The starting design is a nanobody (VHH) of 118 residues directed at the Holliday junction branch migration complex subunit RuvA from a Clostridiales bacterium. All structures and outcomes described here are computed, and none has been measured.

Target sequence: MIGYLNGQLISFKDNTVLLNVNGVGYEINCTSSTTARLVNERGGEVYVYTAVREDGIYLFGFDNTDEKEMFLKLIGVSGVGPKCALSILSSLGASVTRSCILSQDVKTLSSVKGLGKKTAEKIIVELRGGLPVSEVAQSVPSENDKAVQALISLGFDRNSATKAVGLAVENGAKTLEEVITNALRNVR

Starting nanobody: QVQLQESGGGLVQAGGSLRLSCAASGTISSIEMMGWYRQAPGKEREFVATIQSNGYPYYADSVKGRFTISRDNAKNTVYLQMNSLKPEDTAVYYCAVFISGPELYEYWGQGTQVTVSS

In silico complex, binder last:
Amino acid sequence: MIGYLNGQLISFKDNTVLLNVNGVGYEINCTSSTTARLVNERGGEVYVYTAVREDGIYLFGFDNTDEKEMFLKLIGVSGVGPKCALSILSSLGASVTRSCILSQDVKTLSSVKGLGKKTAEKIIVELRGGLPVSEVAQSVPSENDKAVQALISLGFDRNSATKAVGLAVENGAKTLEEVITNALRNVR
Amino acid sequence: QVQLQESGGGLVQAGGSLRLSCAASGTISSIEMMGWYRQAPGKEREFVATIQSNGYPYYADSVKGRFTISRDNAKNTVYLQMNSLKPEDTAVYYCAVFISGPELYEYWGQGTQVTVSS
């Protein structure tokens, strides 16, 4: 199956990117962030999931494998199709989506356009036990985990701390100090 | 066939704010994306922010949290609210418009000067 493409932007419409790879034009249904990057850079690399259906072959495009993996988990939920999963990832990103599922944040998930409360609850129920918490638990605690614990030590609840750290990372904070500083501005 | 009218540039003290706007007119079908790029003296033009027709904003890391892009699709106008301005934000700011067709058509404004004094 097609898992990766790198090419030149031909055009785009409604997050469907037409990418030229050595004379072959691929139509790729992307997250909004991936679309924006490919347009700004006039192309580039994209991680791809290939879906084979009765009515054709469909490509879905992502910035990285973490986004792709979250997309695949989301579309595995009954009532969540590719369009809905792309909307969730475009609105929240993979990291915040994971955090919402683990913390059972129905409100944030259901704020995504086209995602109702019932579907958000179903996503949480079906995916909370199946997310790669073991990947996080198996490795040395990440800078993000240390940041969440630091905020908890300062008196913030785990849910608020996790959300604030997630937003700091999505805003480009990279070091423990940057993540904590940015997150403290966002907790209130 | 697309004309871009930029406004809102000027001189501002560090920590201050400016609001840029750019209106697109002419023979326009559907504008898929609008945005702002900037070029400081002696540097290459760099991406600042874009916004898709669905309202999705995308920012360069250097301006996240300080700049806010928005658009009014009825007026074909894009706005850039620039807060907490720094001297390194000093540049000519260019409006860009992207229209879908057999290929992606790009239109660029003439630019507006933003100067941030310390």
């Amino acid at each position: 199956m097609i898992g990766y493409l790198n090419g030149q932007l031909i055009s785009f419409k409604d997050n469907t990117v037409l990418l030229n790879v050595n004379g072959v034009g691929y139509e790729i249904n992307c997250t909004s962030s991936t679309t924006a990057r490919l347009v700004n850079e006039r192309g580039g690399e994209v991680y791809v999931y290939t879906a084979v259906r009765e009515d054709g072959i469909y490509l879905f495009g992502f910035d990285n494998t973490d986004e792709k993996e979250m997309f695949l988990k989301l579309i595995g939920v009954s009532g969540v199709g590719p369009k809905c999963a792309l909307s969730i990832l475009s609105s929240l990103g993979a990291s915040v989506t994971r955090s919402c599922i683990l913390s059972q944040d129905v409100k944030t998930l259901s704020s995504v356009k086209g995602l109702g409360k019932k579907t958000a609850e179903k996503i949480i129920v079906e995916l909370r036990g199946g997310l790669p918490v073991s990947e996080v638990a198996q490795s040395v605690p990440s800078e993000n985990d240390k940041a969440v614990q630091a905020l908890i030590s300062l008196g913030f609840d785990r849910n608020s701390a996790t959300k604030a750290v997630g937003l700091a990372v999505e805003n480009g904070a990279k070091t423990l100090e940057e993540v904590i500083t940015n997150a403290l501005r966002n907790v209130r | 066939q697309v004309q871009l009218q930029e406004s809102g540039g000027g001189l501002v003290q560090a920590g201050g704010s400016l609001r840029l706007s750019c209106a697109a007119s002419g023979t326009i079908s559907s504008i898929e994306m609008m945005g702002w790029y900037r070029q400081a003296p002696g540097k290459e033009r760099e991406f600042v922010a874009t916004i898709q027709s669905n309202g999705y904003p995308y920012y360069a890391d250097s301006v996240k949290g300080r700049f806010t892009i928005s658009r009014d699709n009825a007026k074909n106008t894009v706005y850039l609210q620039m807060n907490s301005l720094k001297p390194e934000d000093t540049a000519v700011y260019y409006c860009a418009v992207f229209i879908s067709g057999p290929e992606l058509y790009e239109y660029w404004g003439q630019g507006t000067q933003v100067t941030v004094s310390s």

Residues are numbered sequentially along each chain, not by an antibody scheme. The nanobody sits across a target strand (I10 to K13) and a nearby helix (S32 to E41). CDR3 hydrogen-bonds along the strand and ends in a salt bridge from E106 to target R42. CDR2 and the framework residues Y37 and F47 meet the helix, while E32 and M33 of CDR1 rest on target F12. Each design mutates the template, meaning the best nanobody so far, and is compared with it.

## Design 1

Y56->F/S100->R alters a CDR2 tyrosine lying on target S32 and S33 and a CDR3 serine that hydrogen-bonds to the backbone of target F12. The design is predicted to bind much worse. F56 keeps only target S32, while R100 presses against target K13, whose salt bridge with binder E32 disappears. Repulsion between the positive side chains may contribute.

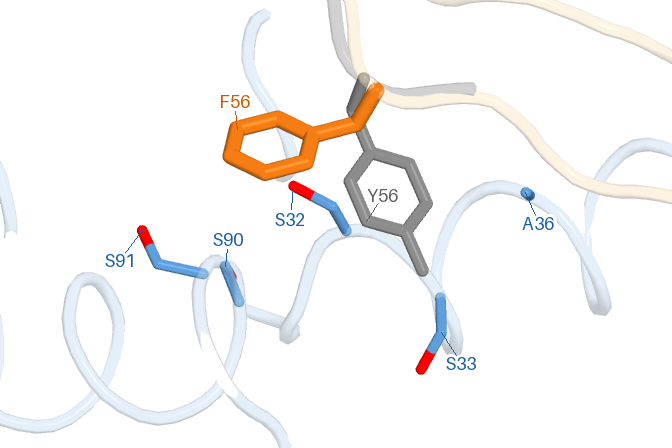
Y56->F near target S32, S33 and A36, with the old side chain in gray, the new one in orange and target residues in blue. The close-ups each come from a single predicted structure, whose polar contacts are dashed; the discussion ignores those that don't recur across predictions.

## Design 2

P102->Y/L104->Q changes two CDR3 residues: P102 grazes target I10, and L104 shares a backbone hydrogen bond with it while resting on target F12. The pair is predicted to weaken binding greatly. Neither new residue holds a stable contact, and binder S100 loses its hydrogen bond. Polar glutamine is probably a poor substitute for leucine against an aromatic ring.

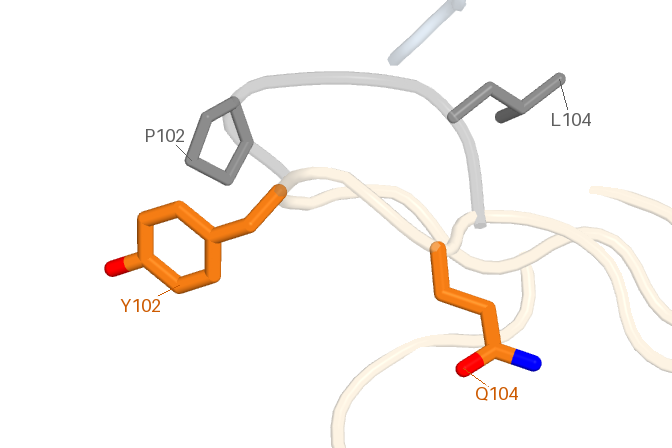
L104->Q and P102->Y, with the template laid onto the new pose and no target residue near enough to draw.

## Design 3

In E32->R/G101->T, the CDR1 glutamate lies on target F12 and pairs with K13, though close to acidic D14; the CDR3 glycine hydrogen-bonds through its backbone to target S11. This design is predicted to bind far worse. R32 still touches target F12 and K13 but now faces a like charge, and T101 loses the hydrogen bond. Threonine may restrict a backbone shape that glycine allows.

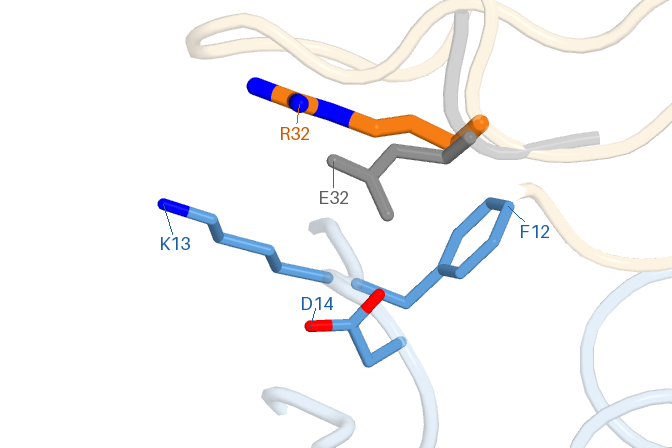
E32->R beside target F12, K13 and D14.

## Design 4

Q52->L/S100->G removes two polar side chains, which hydrogen-bond to the backbone of target S32 and F12, respectively. The mutations are predicted to strengthen binding, and this design becomes the template. L52 in CDR2 settles against target F12, T35 and A36, while G100 only brushes the strand. Binder T50 gains a hydrogen bond to target N40, and binder E103 a backbone bond to target S11. Leucine plausibly suits the largely nonpolar patch between strand and helix, though glycine may share the credit.

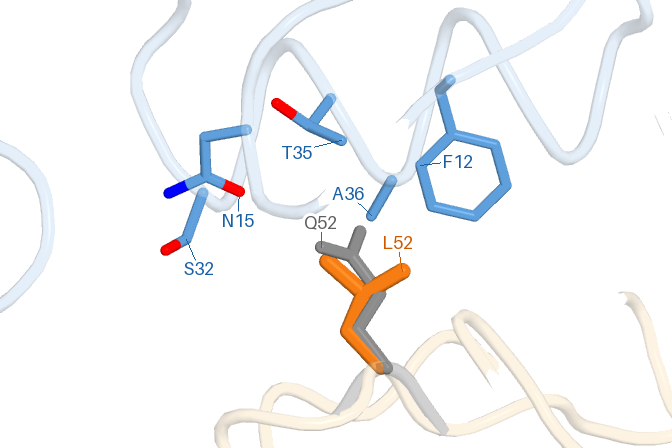
Q52->L among target F12, N15, S32, T35 and A36, with the template laid onto the new pose.

## Design 5

Y56->R/P102->R replaces the tyrosine now covering target S32, S33 and A36 and the proline skimming target I10 and S11. The result is predicted to bind much worse. R56 reaches the backbone of target S90 but leaves S33 and A36, and R102 hardly engages. Binder L52 also loses target F12, and L104 its backbone bond. The new hydrogen bond apparently cannot offset these losses.

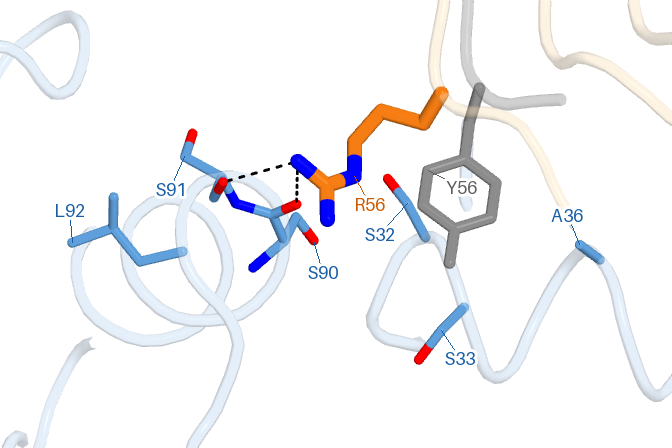
Y56->R near target S32, S33, A36 and S90.

## Design 6

L52->T/G101->T changes the leucine on target F12, T35 and A36 and the glycine bonded to target S11. It is predicted to weaken binding sharply. The pose shifts, with T52 merely grazing target N15, T101 lying against target K13, and binder T50 parting from target N40. Threonine is probably too short and polar to fill the leucine's place.

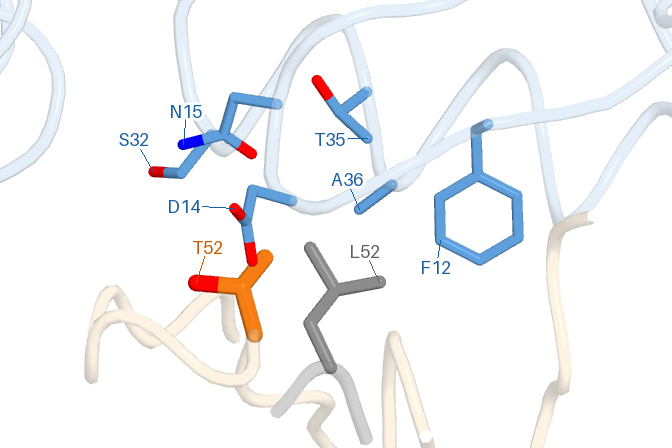
L52->T among target F12, N15, T35 and A36.

## Design 7

E32->L/E106->P removes two acidic residues. E32 pairs with target K13, touches F12 and hydrogen-bonds to the D14 backbone, while E106 pairs with target R42. The design is predicted to bind far worse. No reliable pose emerges, so new contacts cannot be assigned. The loss of both salt bridges, or strain from proline in CDR3, could be responsible.

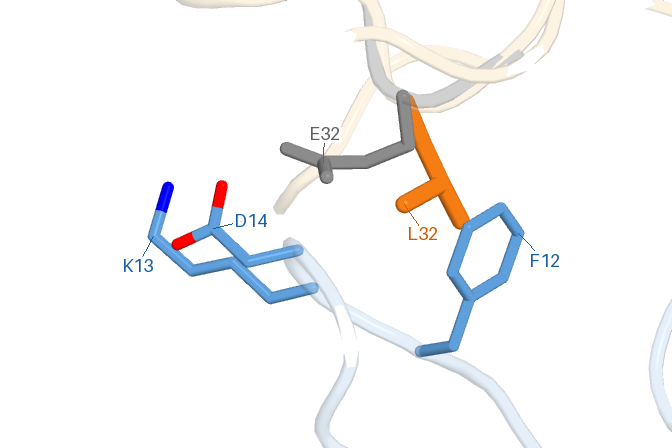
E32->L beside target F12, K13 and D14, with the variant laid onto the template's pose.

## Design 8

S30->K/P102->S changes a CDR1 serine with no lasting target contact and the proline at the edge of target I10 and S11. This design is predicted to bind better and becomes the template. K30 forms a salt bridge with target D14, and S102 remains peripheral. Binder M33 gains contact with target N40, while binder E32 gives up its salt bridge to target K13. The new charge pair is a likely benefit, although serine may also relax the loop.

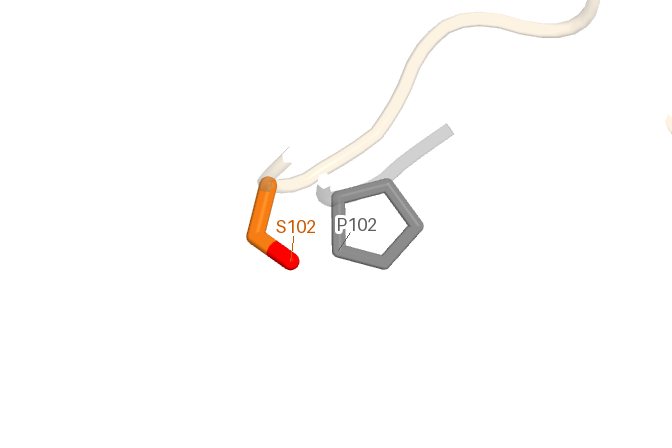
P102->S, with no target residue near enough to draw.

## Design 9

F98->V/L104->K alters a CDR3 phenylalanine lightly touching target R42 and the leucine that engages target I10 and F12. The pair is predicted to weaken binding. V98 reaches target F12, but K104 only grazes target R42, and binder positions 101, 103 and 104 lose their backbone bonds to the strand. This suggests that leucine helps hold the loop in place.

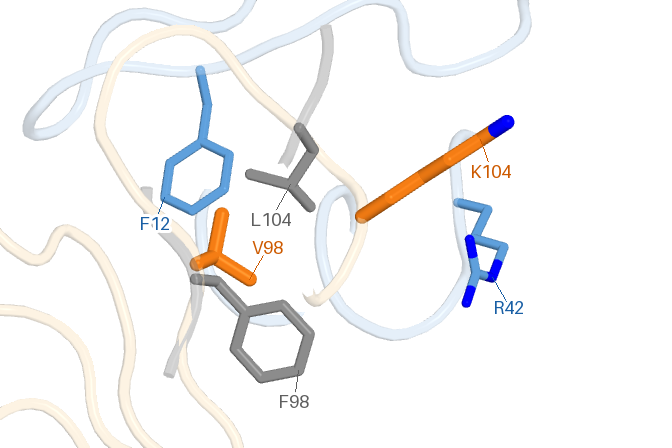
L104->K and F98->V near target F12 and R42, with the template laid onto the new pose.

## Design 10

Y56->F/Y59->W exchanges two CDR2 aromatics, the first on target S32, S33 and A36 and the second on target G155. Predicted binding is about the same, and the template is kept. Both new rings preserve these contacts. The hydroxyl of Y56 thus seems dispensable, which points to S100->R as the likelier liability in design 1, albeit on a different template.

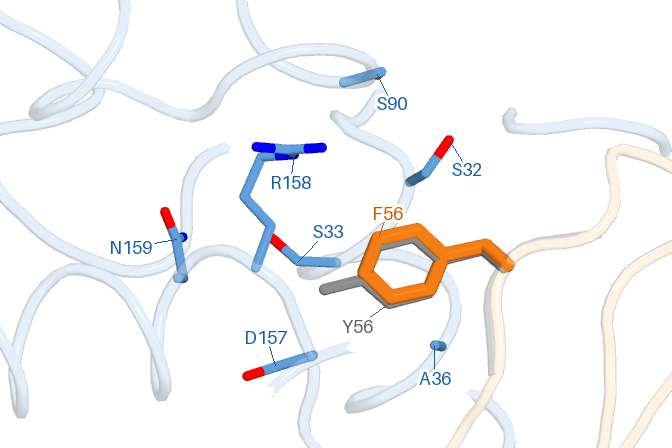
Y56->F near target S32, S33 and A36.

## Design 11

With Y59->M/L104->R, the nanobody gives up the ring on target G155 and the leucine at target I10 and F12. It is predicted to bind worse. Neither replacement finds a consistent contact; binder L52 also leaves target F12, and E103 loses its bond to target S11. Like glutamine and lysine, arginine seems unable to take over the leucine's nonpolar role.

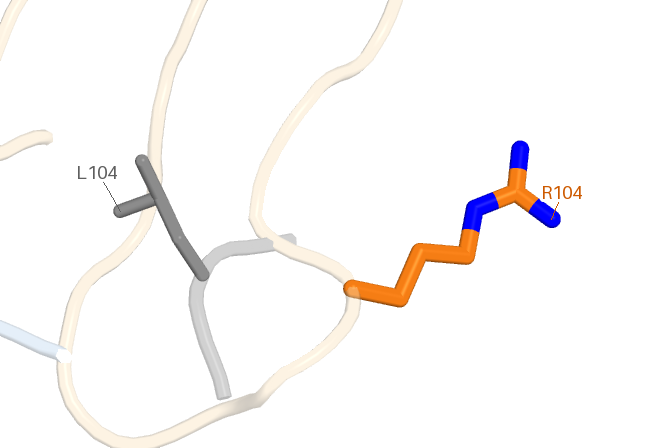
L104->R, with the template laid onto the new pose and no target residue near enough to draw.

## Design 12

E32->N/M33->L changes neighbors in CDR1: E32 touches target F12, K13 and the D14 backbone, and M33 lies on target V39 and N40. The mutations are predicted to weaken binding greatly. N32 retains only target F12, L33 makes glancing contacts, and binder L104 loses its backbone bond. Both shorter side chains may simply lack the reach.

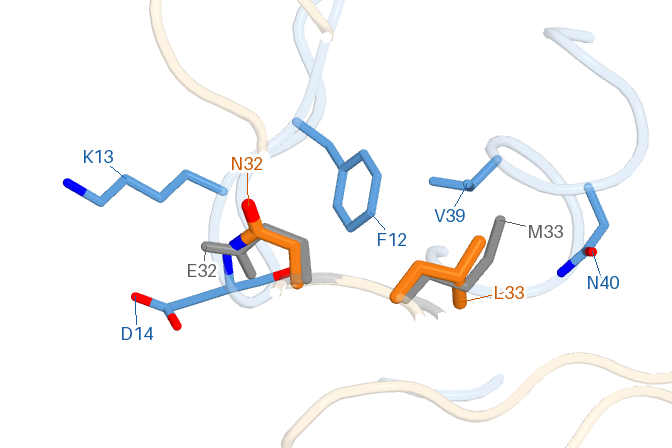
E32->N and M33->L near target F12, K13, D14, V39 and N40.

## Design 13

K30->R/Y56->E replaces the lysine paired with target D14 and the ring over target S32, S33 and A36. The design is predicted to bind much worse. R30 keeps the salt bridge, but E56 leaves target S33 and A36 and hydrogen-bonds to S91. The pose shifts, and binder L52 loses target F12. With the charge pair intact, the missing ring is the likelier cause.

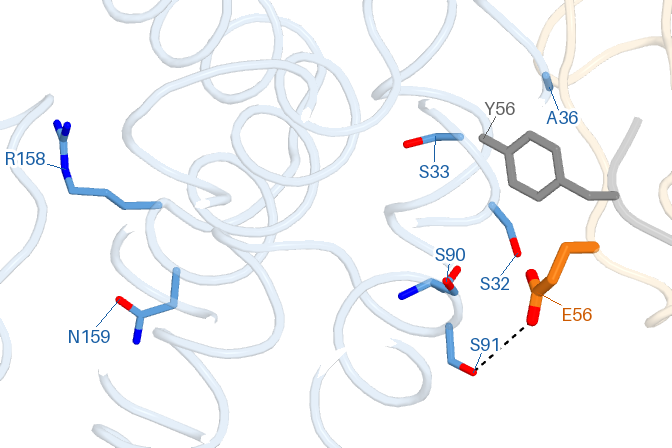
Y56->E near target S32, S33, A36 and S91.

## Design 14

M33->L/L52->F swaps hydrophobic residues, one on target V39 and N40 and the other on target F12, T35 and A36. This pair is predicted to weaken binding substantially. L33 trades target N40 for A36, while F52 leaves target F12 and A36 and lies on N15 and T35. Binder Y56 also loses target A36. Phenylalanine may be too bulky for the space that leucine fills.

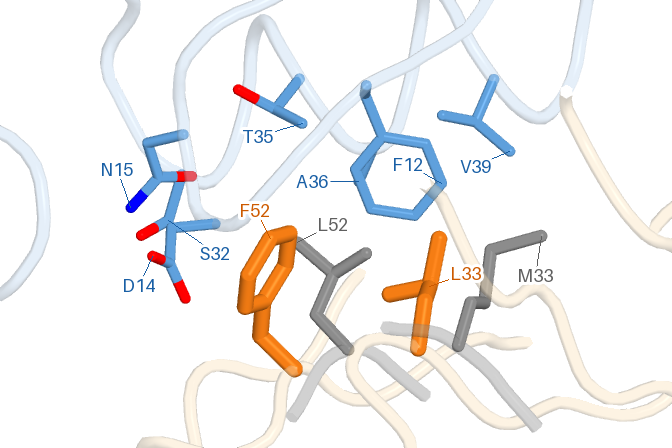
L52->F and M33->L among target F12, N15, T35, A36 and V39.

## Design 15

In K30->H/Y58->L, the lysine pairs with target D14, and the CDR2 tyrosine spans target A36, R37 and N40 while hydrogen-bonding to E41. The design is predicted to bind worse. H30 makes no stable contact, and L58 touches only target A36. Mostly neutral histidine is probably a poor partner for aspartate, and leucine lacks both the breadth and the hydroxyl of tyrosine.

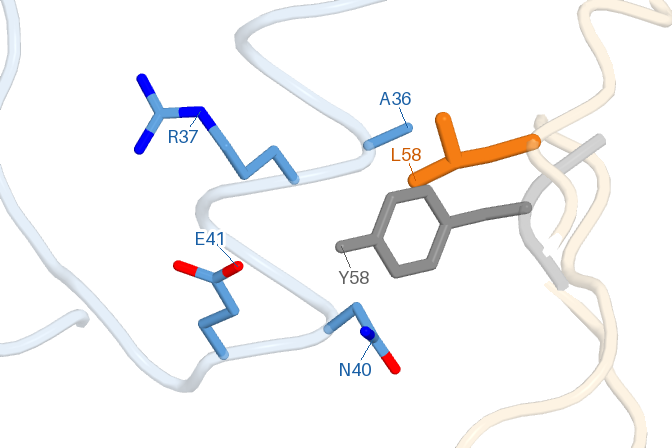
Y58->L beside target A36, R37, N40 and E41.

## Design 16

N54->Y/Y56->S changes a CDR2 asparagine hydrogen-bonded to target S32 and the tyrosine over target S32, S33 and A36. It is predicted to bind far worse. Y54 hydrogen-bonds to target N15 and S32, but S56 scarcely reaches the helix, and binder L52 loses target F12 and A36. A ring at position 54 apparently cannot stand in for one at 56.

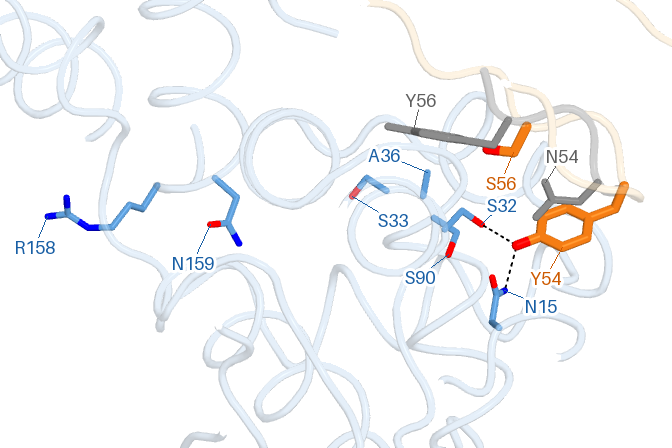
Y56->S and N54->Y near target N15, S32, S33 and A36.

## Design 17

M33->L/S102->G alters the methionine on target V39 and N40 and the serine skirting target I10 and S11. The mutations are predicted to weaken binding. L33 lies on target F12 and V39 but misses N40, and G102 stays peripheral. Binder L104 loses its backbone bond, although G101 gains one to target F12. With gains beside losses, the contacts offer no clear explanation.

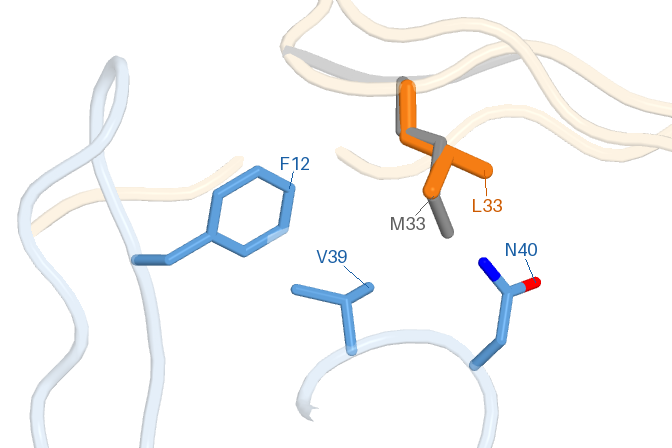
M33->L near target F12, V39 and N40.

## The final design and what the target wants

Design 8 is the best overall. It carries S30->K/Q52->L/S100->G/P102->S, has a confidently modelled interface and is predicted to bind much better than the starting nanobody.

Final nanobody: QVQLQESGGGLVQAGGSLRLSCAASGTISKIEMMGWYRQAPGKEREFVATILSNGYPYYADSVKGRFTISRDNAKNTVYLQMNSLKPEDTAVYYCAVFIGGSELYEYWGQGTQVTVSS

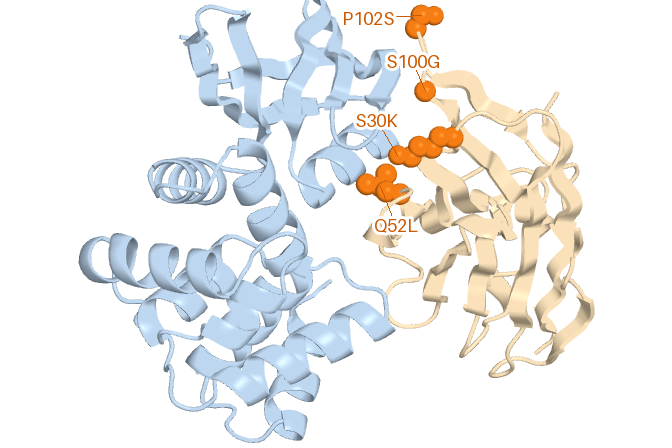
The whole final complex, with the target in pale blue, the nanobody in pale orange and the side chains that differ from the start as orange spheres.

Because mutations came in pairs, preferences at single positions are inferences. The predictions favor a nonpolar center around target F12, with a medium-sized leucine at binder position 52, rather than threonine or phenylalanine, and another leucine at 104. Along the target helix they favor an aromatic ring at binder position 56, tyrosine at 58 and methionine at 33, with T50 hydrogen-bonding to target N40. At the rim they favor a positive residue at binder position 30 opposite target D14, along with retaining the glutamates at 32 and at 106, the latter opposite target R42.

In CDR3, the predictions favor small residues at 100 to 102 and intact backbone bonds from G101, E103 and L104 to target I10 and S11. They disfavor arginine facing target K13, polar or charged replacements for L104, and loss of the ring at 56, even where the change brings a new hydrogen bond.